Student: The target is a DUF4019 domain-containing protein from Gammaproteobacteria.

Its sequence is: MSCLELTDAEIVKIAEPMMDDIMLGVSRRDYKHHSTNFSVVLKSRLTPEVFLAACDQRETDWGLPGDRELRCLFRKHKSFTLVWVQHYTRTDEQVVAMTTIALKGGRYFVDDFLLH

The starting minibinder is: DEEDKRELKEVKLLRGATLTIEYNAKTGKLRVKVESAEPLTPEQEEAAKKFAESYREIFKALAASAPDGLFKATFTGGGNVPAKYTTELEVPQ

A model of the two together, with the target as the first chain:
């Protein structure tokens, strides 16, 4: 199946629970929750050490994650990327969250994730 | 799987490096800055360019919404090794 054929609603249905796991991990500094749906490739790059360092940097300026708003979707044959505005409790800055989900062996995995 | 092997090879090539990807909507140029413990090999430069290319369309869309026409974000390639070298690459269309 090509991800180019997925509707926005189908993409969101796949992505929302994965994004919930990611952001719950951020809120709790819990790499196990954060990485629940990570591909092997993403785990090798976004390690517990990288994750915890990023959490330390964010807490001072941003606080904790709040609501998020979907802004756009990008599709490829075997993946799709969602871009969100991720709100935080201590700032009015619009933090960009980017989540790439890839179809690998008939299953969906988070293949990339960024907060900026 | 073959795609996973390719992706893992690229992660290994850039392990410990910090990549900053920038798209400039005014010039149409995509650039990647790599901060690393050692000078990059040509294979590592190619991996960095391929990584940055995968973000072109997303960064272009985000830059179009930015007041200065720029979107820039930093990616860490694993590990926390202090960088000694900076390599700046332009990613051709």
């Amino acid at each position: 199946m090509s991800c180019l054929e997925l509707t926005d609603a189908e993409i969101v249905k796949i992505a929302e629970p994965m994004m919930d796991d990611i952001m719950l991990g951020v809120s709790r500094r819990d790499y196990k929750h954060h990485s629940t749906n990570f591909s092997v490739v993403l785990k090798s790059r976004l390690t517990p050490e990288v994750f915890l360092a990023a959490c330390d940097q964010r807490e001072t300026d941003w606080g904790l994650p709040g609501d998020r708003e979907l802004r756009c979707l990008f599709r490829k044959h075997k993946s799709f990327t969602l871009v969100w505005v991720q709100h935080y409790t201590r700032t009015d800055e619009q933090v960009v969250a980017m989540t790439t989900i890839a179809l690998k062996g008939g299953r969906y995995f988070v293949d990339d994730f960024l907060l900026h | 799987d073959e795609e996973d092997k390719r992706e893992l090879k690229e992660v290994k090539l850039l392990r410990g490096a910090t990549l900053t990807i920038e798209y400039n909507a005014k010039t149409g140029k995509l650039r990647v800055k790599v901060e690393s413990a050692e000078p990059l090999t040509p294979e590592q430069e190619e991996a960095a360019k391929k990584f940055a290319e995968s973000y072109r369309e997303i960064f272009k869309a985000l830059a179009a919404s930015a007041p200065d026409g720029l979107f820039k974000a930093t990616f860490t390639g694993g590990g926390n090794v202090p960088a000694k070298y900076t390599t700046e690459l332009e990613v051709p269309q």

Tutor: Every structure and change in binding we discuss is a prediction, and none is a measurement.

Student: The first round is Y55V. Tyr55, on the binder's second helix, rests against target Met98 and hydrogen-bonds to target Asp112. Is the edit favourable or unfavourable for binding?

Tutor: Strongly unfavourable, by prediction. The variant cannot be placed reliably on the target. Valine is shorter and has no hydroxyl, so it probably gives up both interactions. The starting design remains the parent sequence, on which each edit is made until a variant beats it.

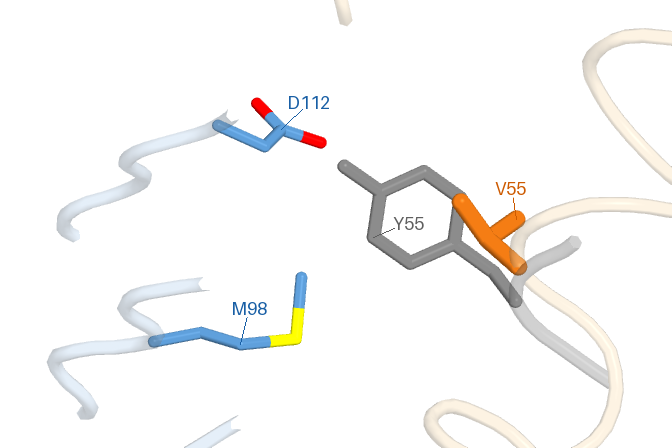
Y55V beside target Met98 and Asp112, with the old side chain gray, the new one orange and target residues blue. The close-ups each come from a single predicted structure, whose polar contacts are dashed; the text counts only contacts that most of the models share.

Student: On the same helix, Ile58 touches the target's Phe74, Thr81 and Met98. How would you characterise the outcome of I58F?

Tutor: Predicted binding is essentially unchanged. Phenylalanine keeps those partners. Elsewhere, gains such as binder Leu62 meeting target Val96 may offset a lost salt bridge between binder Glu7 and target Lys104. The parent sequence keeps isoleucine.

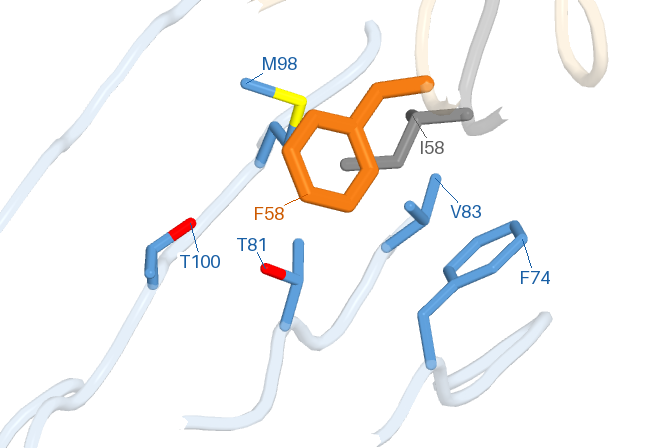
I58F among target Phe74, Thr81, Val83 and Met98.

Student: I58V puts a smaller residue against that same patch. Is this variant predicted to be the better binder?

Tutor: No, it is predicted to be comparable, and is not carried forward. Valine still reaches target Phe74, Thr81 and Met98, which suggests that the patch accepts hydrophobic side chains of several sizes.

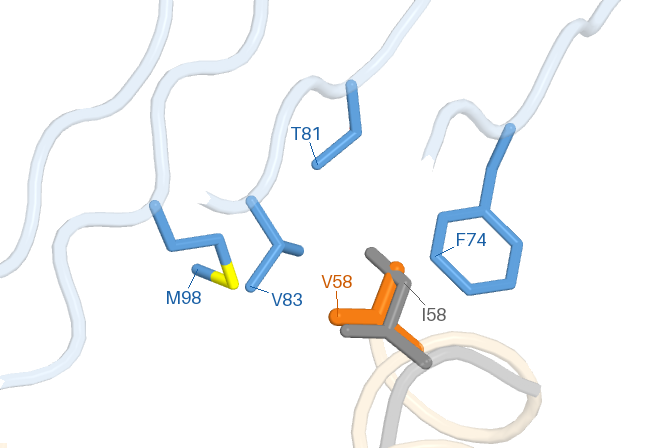
I58V with target Phe74, Thr81, Val83 and Met98.

Student: Leu8, on the binder's first helix, lies against target Val40 and Val41. With L8F, is binding increased, decreased or unchanged?

Tutor: Decreased, in the prediction, so Leu8 stays. No dependable bound arrangement emerges. Phenylalanine is hydrophobic too, but its broad, rigid ring may fit those valines less well than leucine does.

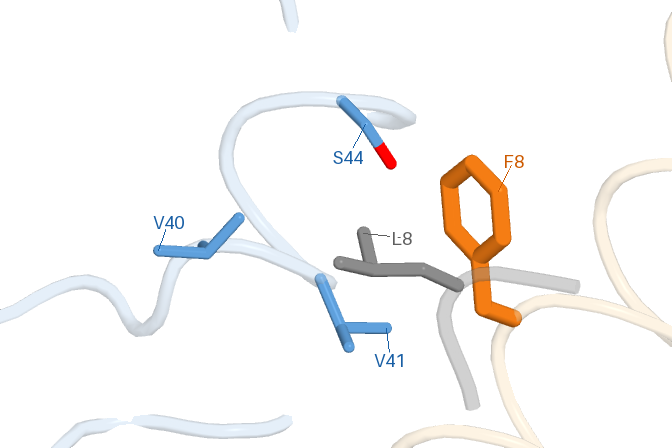
L8F near target Val40, Val41 and Ser44.

Student: Next is R15E+I58K. The binder's loop residue Arg15 hydrogen-bonds to the backbone of target Ser44, while Ile58 covers target Phe74, Thr81 and Met98. Favourable or unfavourable?

Tutor: Predicted to be highly unfavourable, and neither edit is kept. The binder's placement becomes uncertain. Burying lysine's charge in a largely nonpolar patch is a plausible cost, but it cannot be separated from the charge reversal at binder position 15.

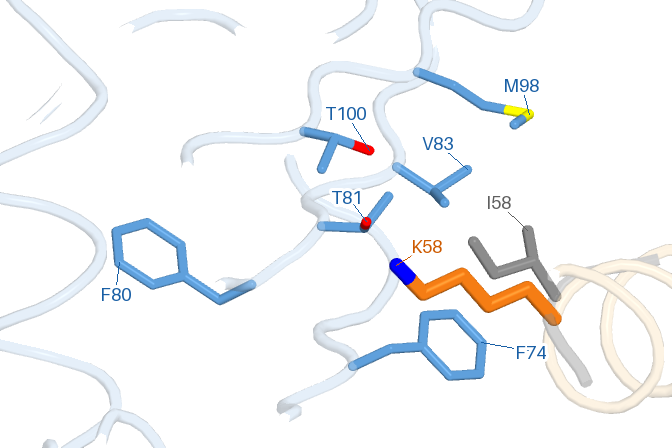
I58K near target Phe74, Thr81 and Met98, with the variant overlaid on the earlier design's pose.

Student: Glu7, on the binder's first helix, touches target Val41, forms a salt bridge with target Lys104 and sits near target Asp111. What is the binding outcome of E7R?

Tutor: Greatly improved predicted binding. Arg7 keeps the Val41 contact and pairs with Asp111, although it now lies near the positive Lys104. Binder Phe51 and Tyr55 also gain packing against target Arg45 and Asp112, respectively. Turning repulsion from Asp111 into attraction seems to outweigh the opposite change at Lys104. This variant becomes the parent sequence.

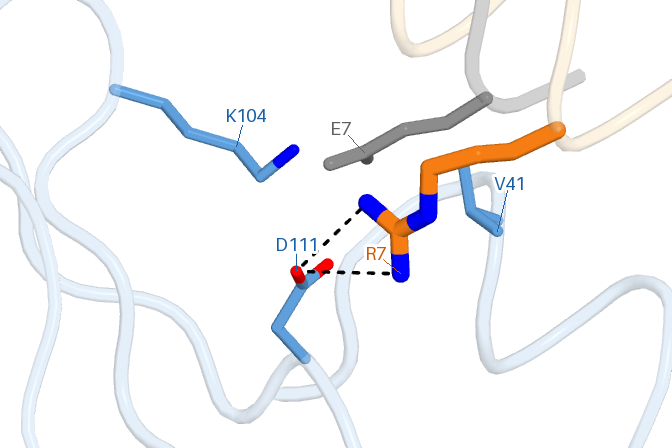
E7R with target Val41, Lys104 and Asp111.

Student: L8E replaces the leucine lying against target Val40 and Val41. Is that predicted to make a better binder?

Tutor: No, predicted far worse, so it is dropped. Glu8 touches Val41 but loses Val40. A carboxylate is costly to remove from water, and valine side chains offer no compensation, which likely explains the result.

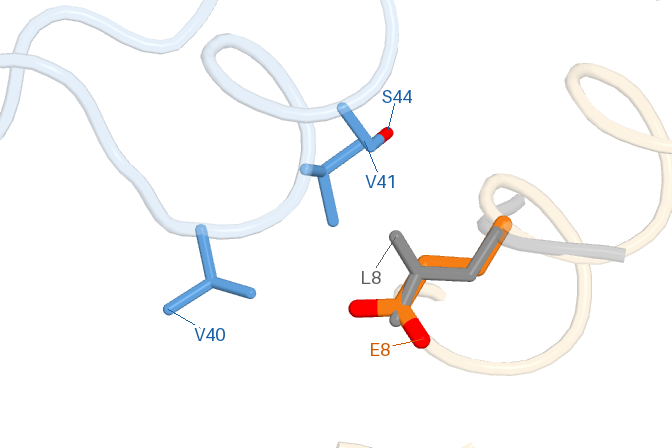
L8E beside target Val40, Val41 and Ser44.

Student: Binder Asp4, on the first helix, touches target Val41 and forms a salt bridge with target Lys104. Binder Lys72, on the third strand, hydrogen-bonds through its backbone to target His116. How would you classify the effect of D4E+K72P?

Tutor: Predicted binding is decreased, and the parent sequence stands. Glu4 only grazes target Val40, Val41 and Lys104, without the salt bridge. Pro72 keeps the backbone bond, but binder Ala73 loses contact with His116. The longer acid may be poorly positioned, or proline may distort the strand, or both.

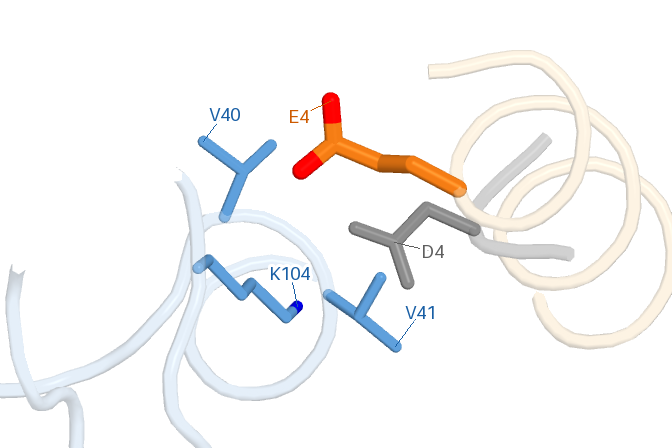
D4E near target Val40, Val41 and Lys104.

Student: In the parent sequence, Leu8 meets target Val40 and Val41, and Arg15 only brushes target Ser44. Is L8K+R15H favourable or unfavourable?

Tutor: Very unfavourable, as modelled, so both edits are discarded. Lys8 retains only Val41, and His15 has no consistent partner. The resemblance to L8E suggests that either charge suits these valines poorly, though R15H may contribute.

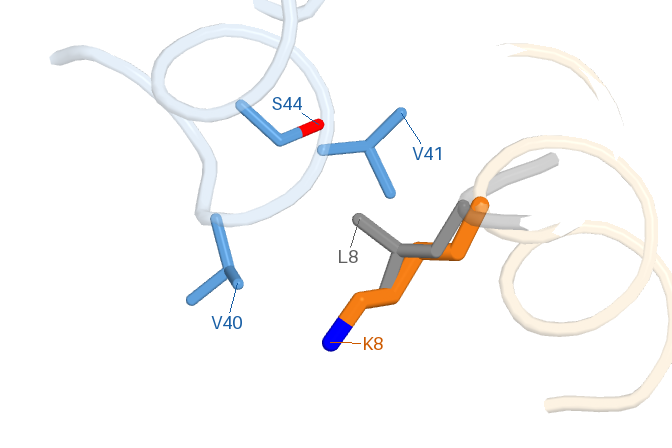
L8K with target Val40, Val41 and Ser44.

Student: Binder Arg7 touches target Val41 and pairs with target Asp111, while binder Ala73 sits against target Leu114 and His116. Characterise the outcome of R7I+A73I.

Tutor: Severely impaired binding is predicted, leaving the parent sequence as it is. Ile7 keeps Val41 but loses the salt bridge. Ile73 keeps its neighbours, yet binder Phe71 loses target Val96 and His116, and binder Tyr55 loses target Met98. Extra bulk may be lifting the strand away, but the missing charge could matter as much.

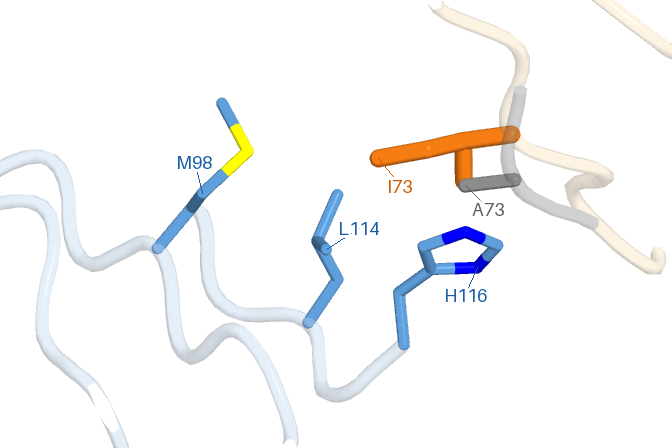
A73I among target Met98, Leu114 and His116.

Student: K72R changes the binder residue whose backbone bonds to target His116. Is this variant expected to bind better?

Tutor: No, it is expected to be comparable, and lysine stays. Arginine makes the same backbone bond, so the side chain probably contributes little directly.

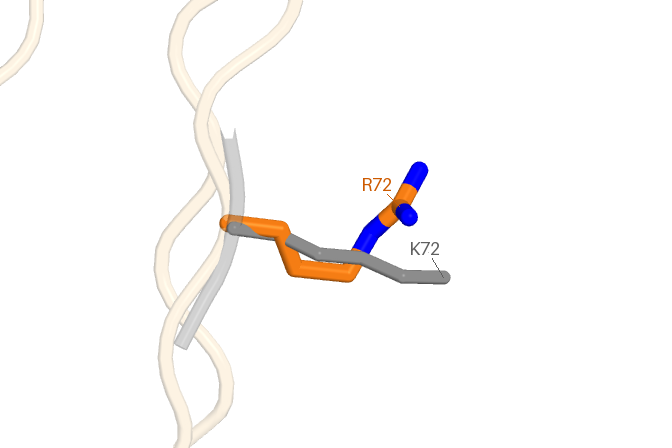
K72R on the binder, with no target residue near enough to draw.

Student: D4Y replaces the aspartate that touches target Val41 and pairs with target Lys104. Does binding increase, decrease or hold steady?

Tutor: It is predicted to decrease sharply, so Asp4 remains. The modelled complex is too uncertain to read contacts from. Tyrosine cannot supply the salt bridge, and its ring may be hard to accommodate.

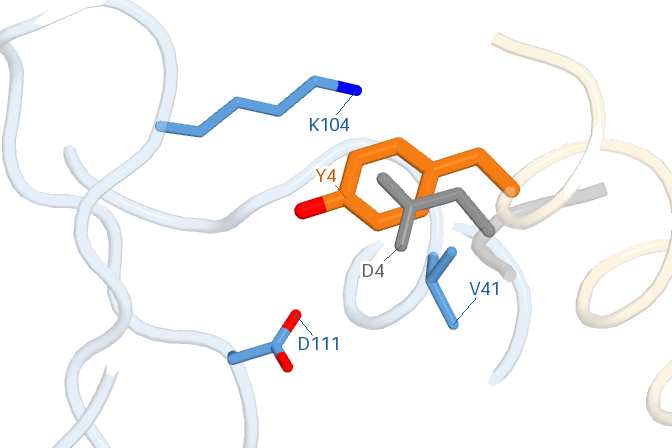
D4Y beside target Val41, Lys104 and Asp111.

Student: Binder Tyr55 contacts target Met98 and Asp112, hydrogen-bonding to the latter, and binder Phe75, on the third strand, touches target Leu114. Is Y55W+F75E favourable or unfavourable?

Tutor: Strongly unfavourable in the prediction, and it is set aside. Trp55 touches target Met98, Asp112 and Leu114 but lacks the hydrogen bond. Glu75 keeps Leu114 and gains a salt bridge to target Arg45, while binder Phe71 and Ala73 lose target Val96 and Leu114, respectively. The new ion pair apparently cannot repay those losses, though neither edit can be blamed alone.

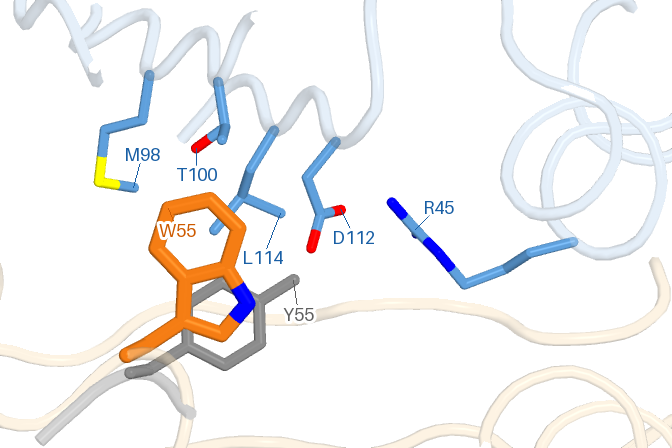
Y55W with target Arg45, Met98, Asp112 and Leu114.

Student: Val11, on the binder's first helix, rests against target Ser44 and Arg45. What outcome does V11N have?

Tutor: Improved binding, as computed. Asn11 hydrogen-bonds to Ser44 and to the backbone of target Val41. Its amide probably satisfies polar groups that valine cannot. V11N joins E7R in the parent sequence.

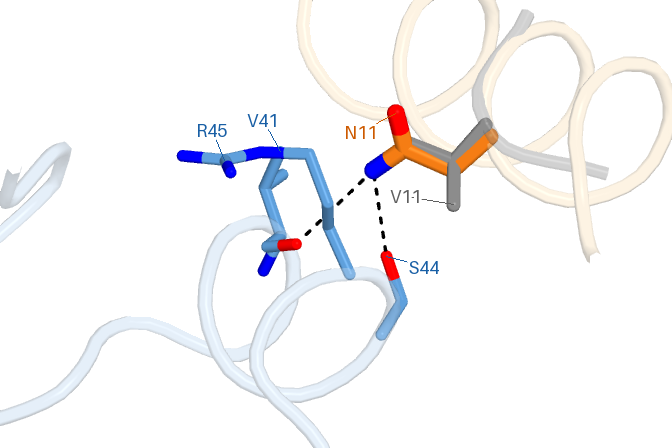
V11N near target Val41, Ser44 and Arg45.

Student: F75L changes the binder residue touching target Leu114. Is that variant predicted to be the better binder?

Tutor: No, predicted about equal, so Phe75 stays. Leucine still meets Leu114, suggesting that the ring is dispensable. Binder Thr76 gains contact with target Val50, while binder Ala73 loses Leu114.

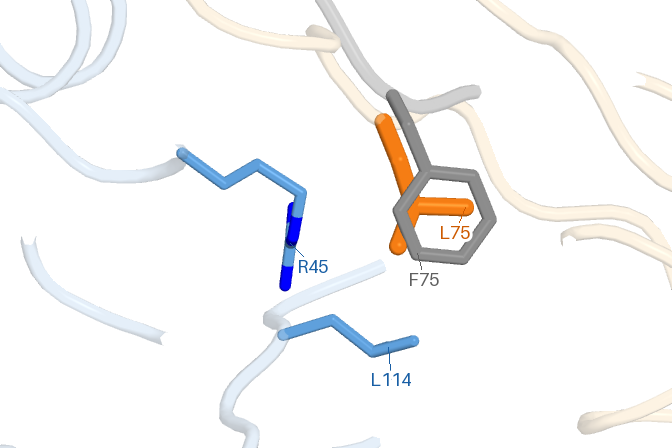
F75L beside target Arg45 and Leu114.

Student: Binder Asn11 now bonds to the target's Ser44 and Val41 backbone. How would you classify N11D?

Tutor: Predicted binding is greatly decreased, and asparagine is retained. Asp11 makes only glancing contact with target Val41, Ser44 and Arg45. Binder Leu8 also loses target Val40, and binder Arg15 loses its bond to the Ser44 backbone. Aspartate has nearly asparagine's shape, but its charged side chain cannot donate a hydrogen bond to a backbone carbonyl, which is the likely problem.

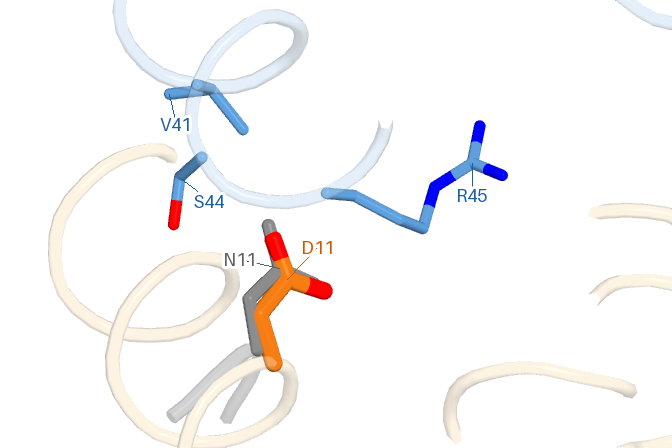
N11D with target Val41, Ser44 and Arg45.

Student: F75Q puts a polar residue where phenylalanine meets target Leu114. Favourable or unfavourable?

Tutor: Neither; it looks neutral in the prediction and is not adopted. Gln75 touches Leu114 and hydrogen-bonds to target Arg45. Nearby packing shifts, with target Met98 losing binder Tyr55 and Ile58 but gaining binder Phe71. The gains and losses may simply cancel.

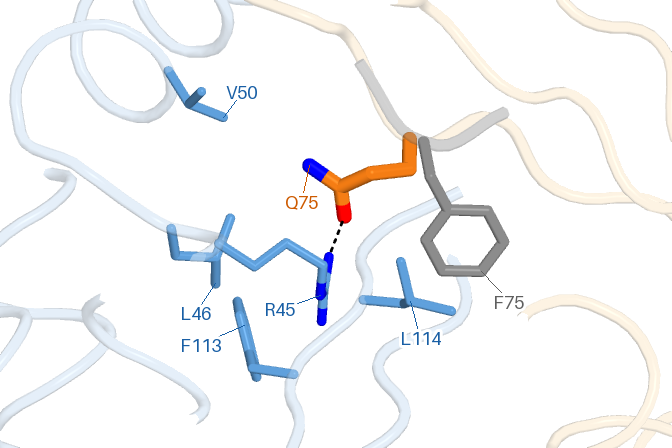
F75Q among target Arg45, Val50 and Leu114.

Student: Gly79 and Asn80 lie in a binder loop, and neither has a lasting contact with the target. How would you characterise G79A+N80L?

Tutor: Improved binding is predicted, and both edits enter the parent sequence. Leu80 lies against target Glu49 and Ala53 and hydrogen-bonds to Glu49 through its own backbone, while Ala79 skims target Glu49 and Val50. Target Arg45 gains hydrogen bonds with binder Tyr55 and, backbone to backbone, with binder Gly78, although binder Arg15 loses its bond to target Ser44. Alanine may steady the loop while leucine adds packing, but their separate contributions are unknown.

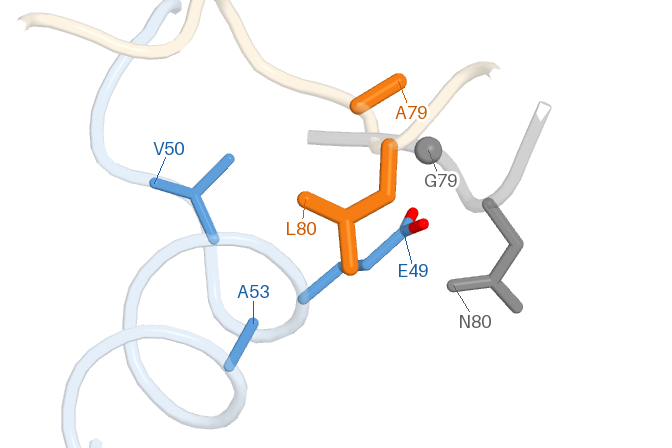
G79A+N80L near target Glu49, Val50 and Ala53, with the old binder overlaid on the new pose.

Student: Which design comes out best overall?

Tutor: The one carrying E7R+V11N+G79A+N80L. It is predicted to bind far better than the start, and its interface is modelled with confidence.

Its sequence is: DEEDKRRLKENKLLRGATLTIEYNAKTGKLRVKVESAEPLTPEQEEAAKKFAESYREIFKALAASAPDGLFKATFTGGALVPAKYTTELEVPQ

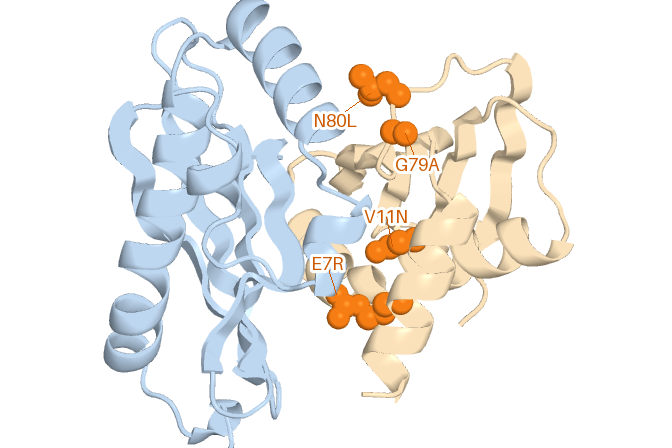
The whole final complex, with the target pale blue, the binder pale orange and side chains that differ from the start as orange spheres.

Student: So what does this target want from a binder?

Tutor: Along the binder's first helix, the predictions favour closely matched chemistry. That means a short acid at position 4 for target Lys104, arginine at 7 for target Asp111, leucine at 8 for target Val40 and Val41, and a neutral amide at 11 for the target's Ser44 and Val41 backbone.

On the second helix, they favour tyrosine at 55, combining packing against target Met98 with hydrogen bonds to target Asp112 and Arg45, and a hydrophobic residue at 58, where size matters less. The third strand meets target Leu114 and His116, using the backbone at 72 and a small alanine at 73, while 75 accepts phenylalanine, leucine or glutamine. In the following loop, Ala79 and Leu80 together extend the interface to target Glu49 and Ala53.

The predictions argue against tyrosine at binder position 4, glutamate at 7, glutamate or phenylalanine at 8, aspartate at 11 and valine at 55. Glutamate at 4 or 75, lysine at 8 or 58, tryptophan at 55, proline at 72 and isoleucine at 73 also look best avoided, though that evidence comes only from paired edits.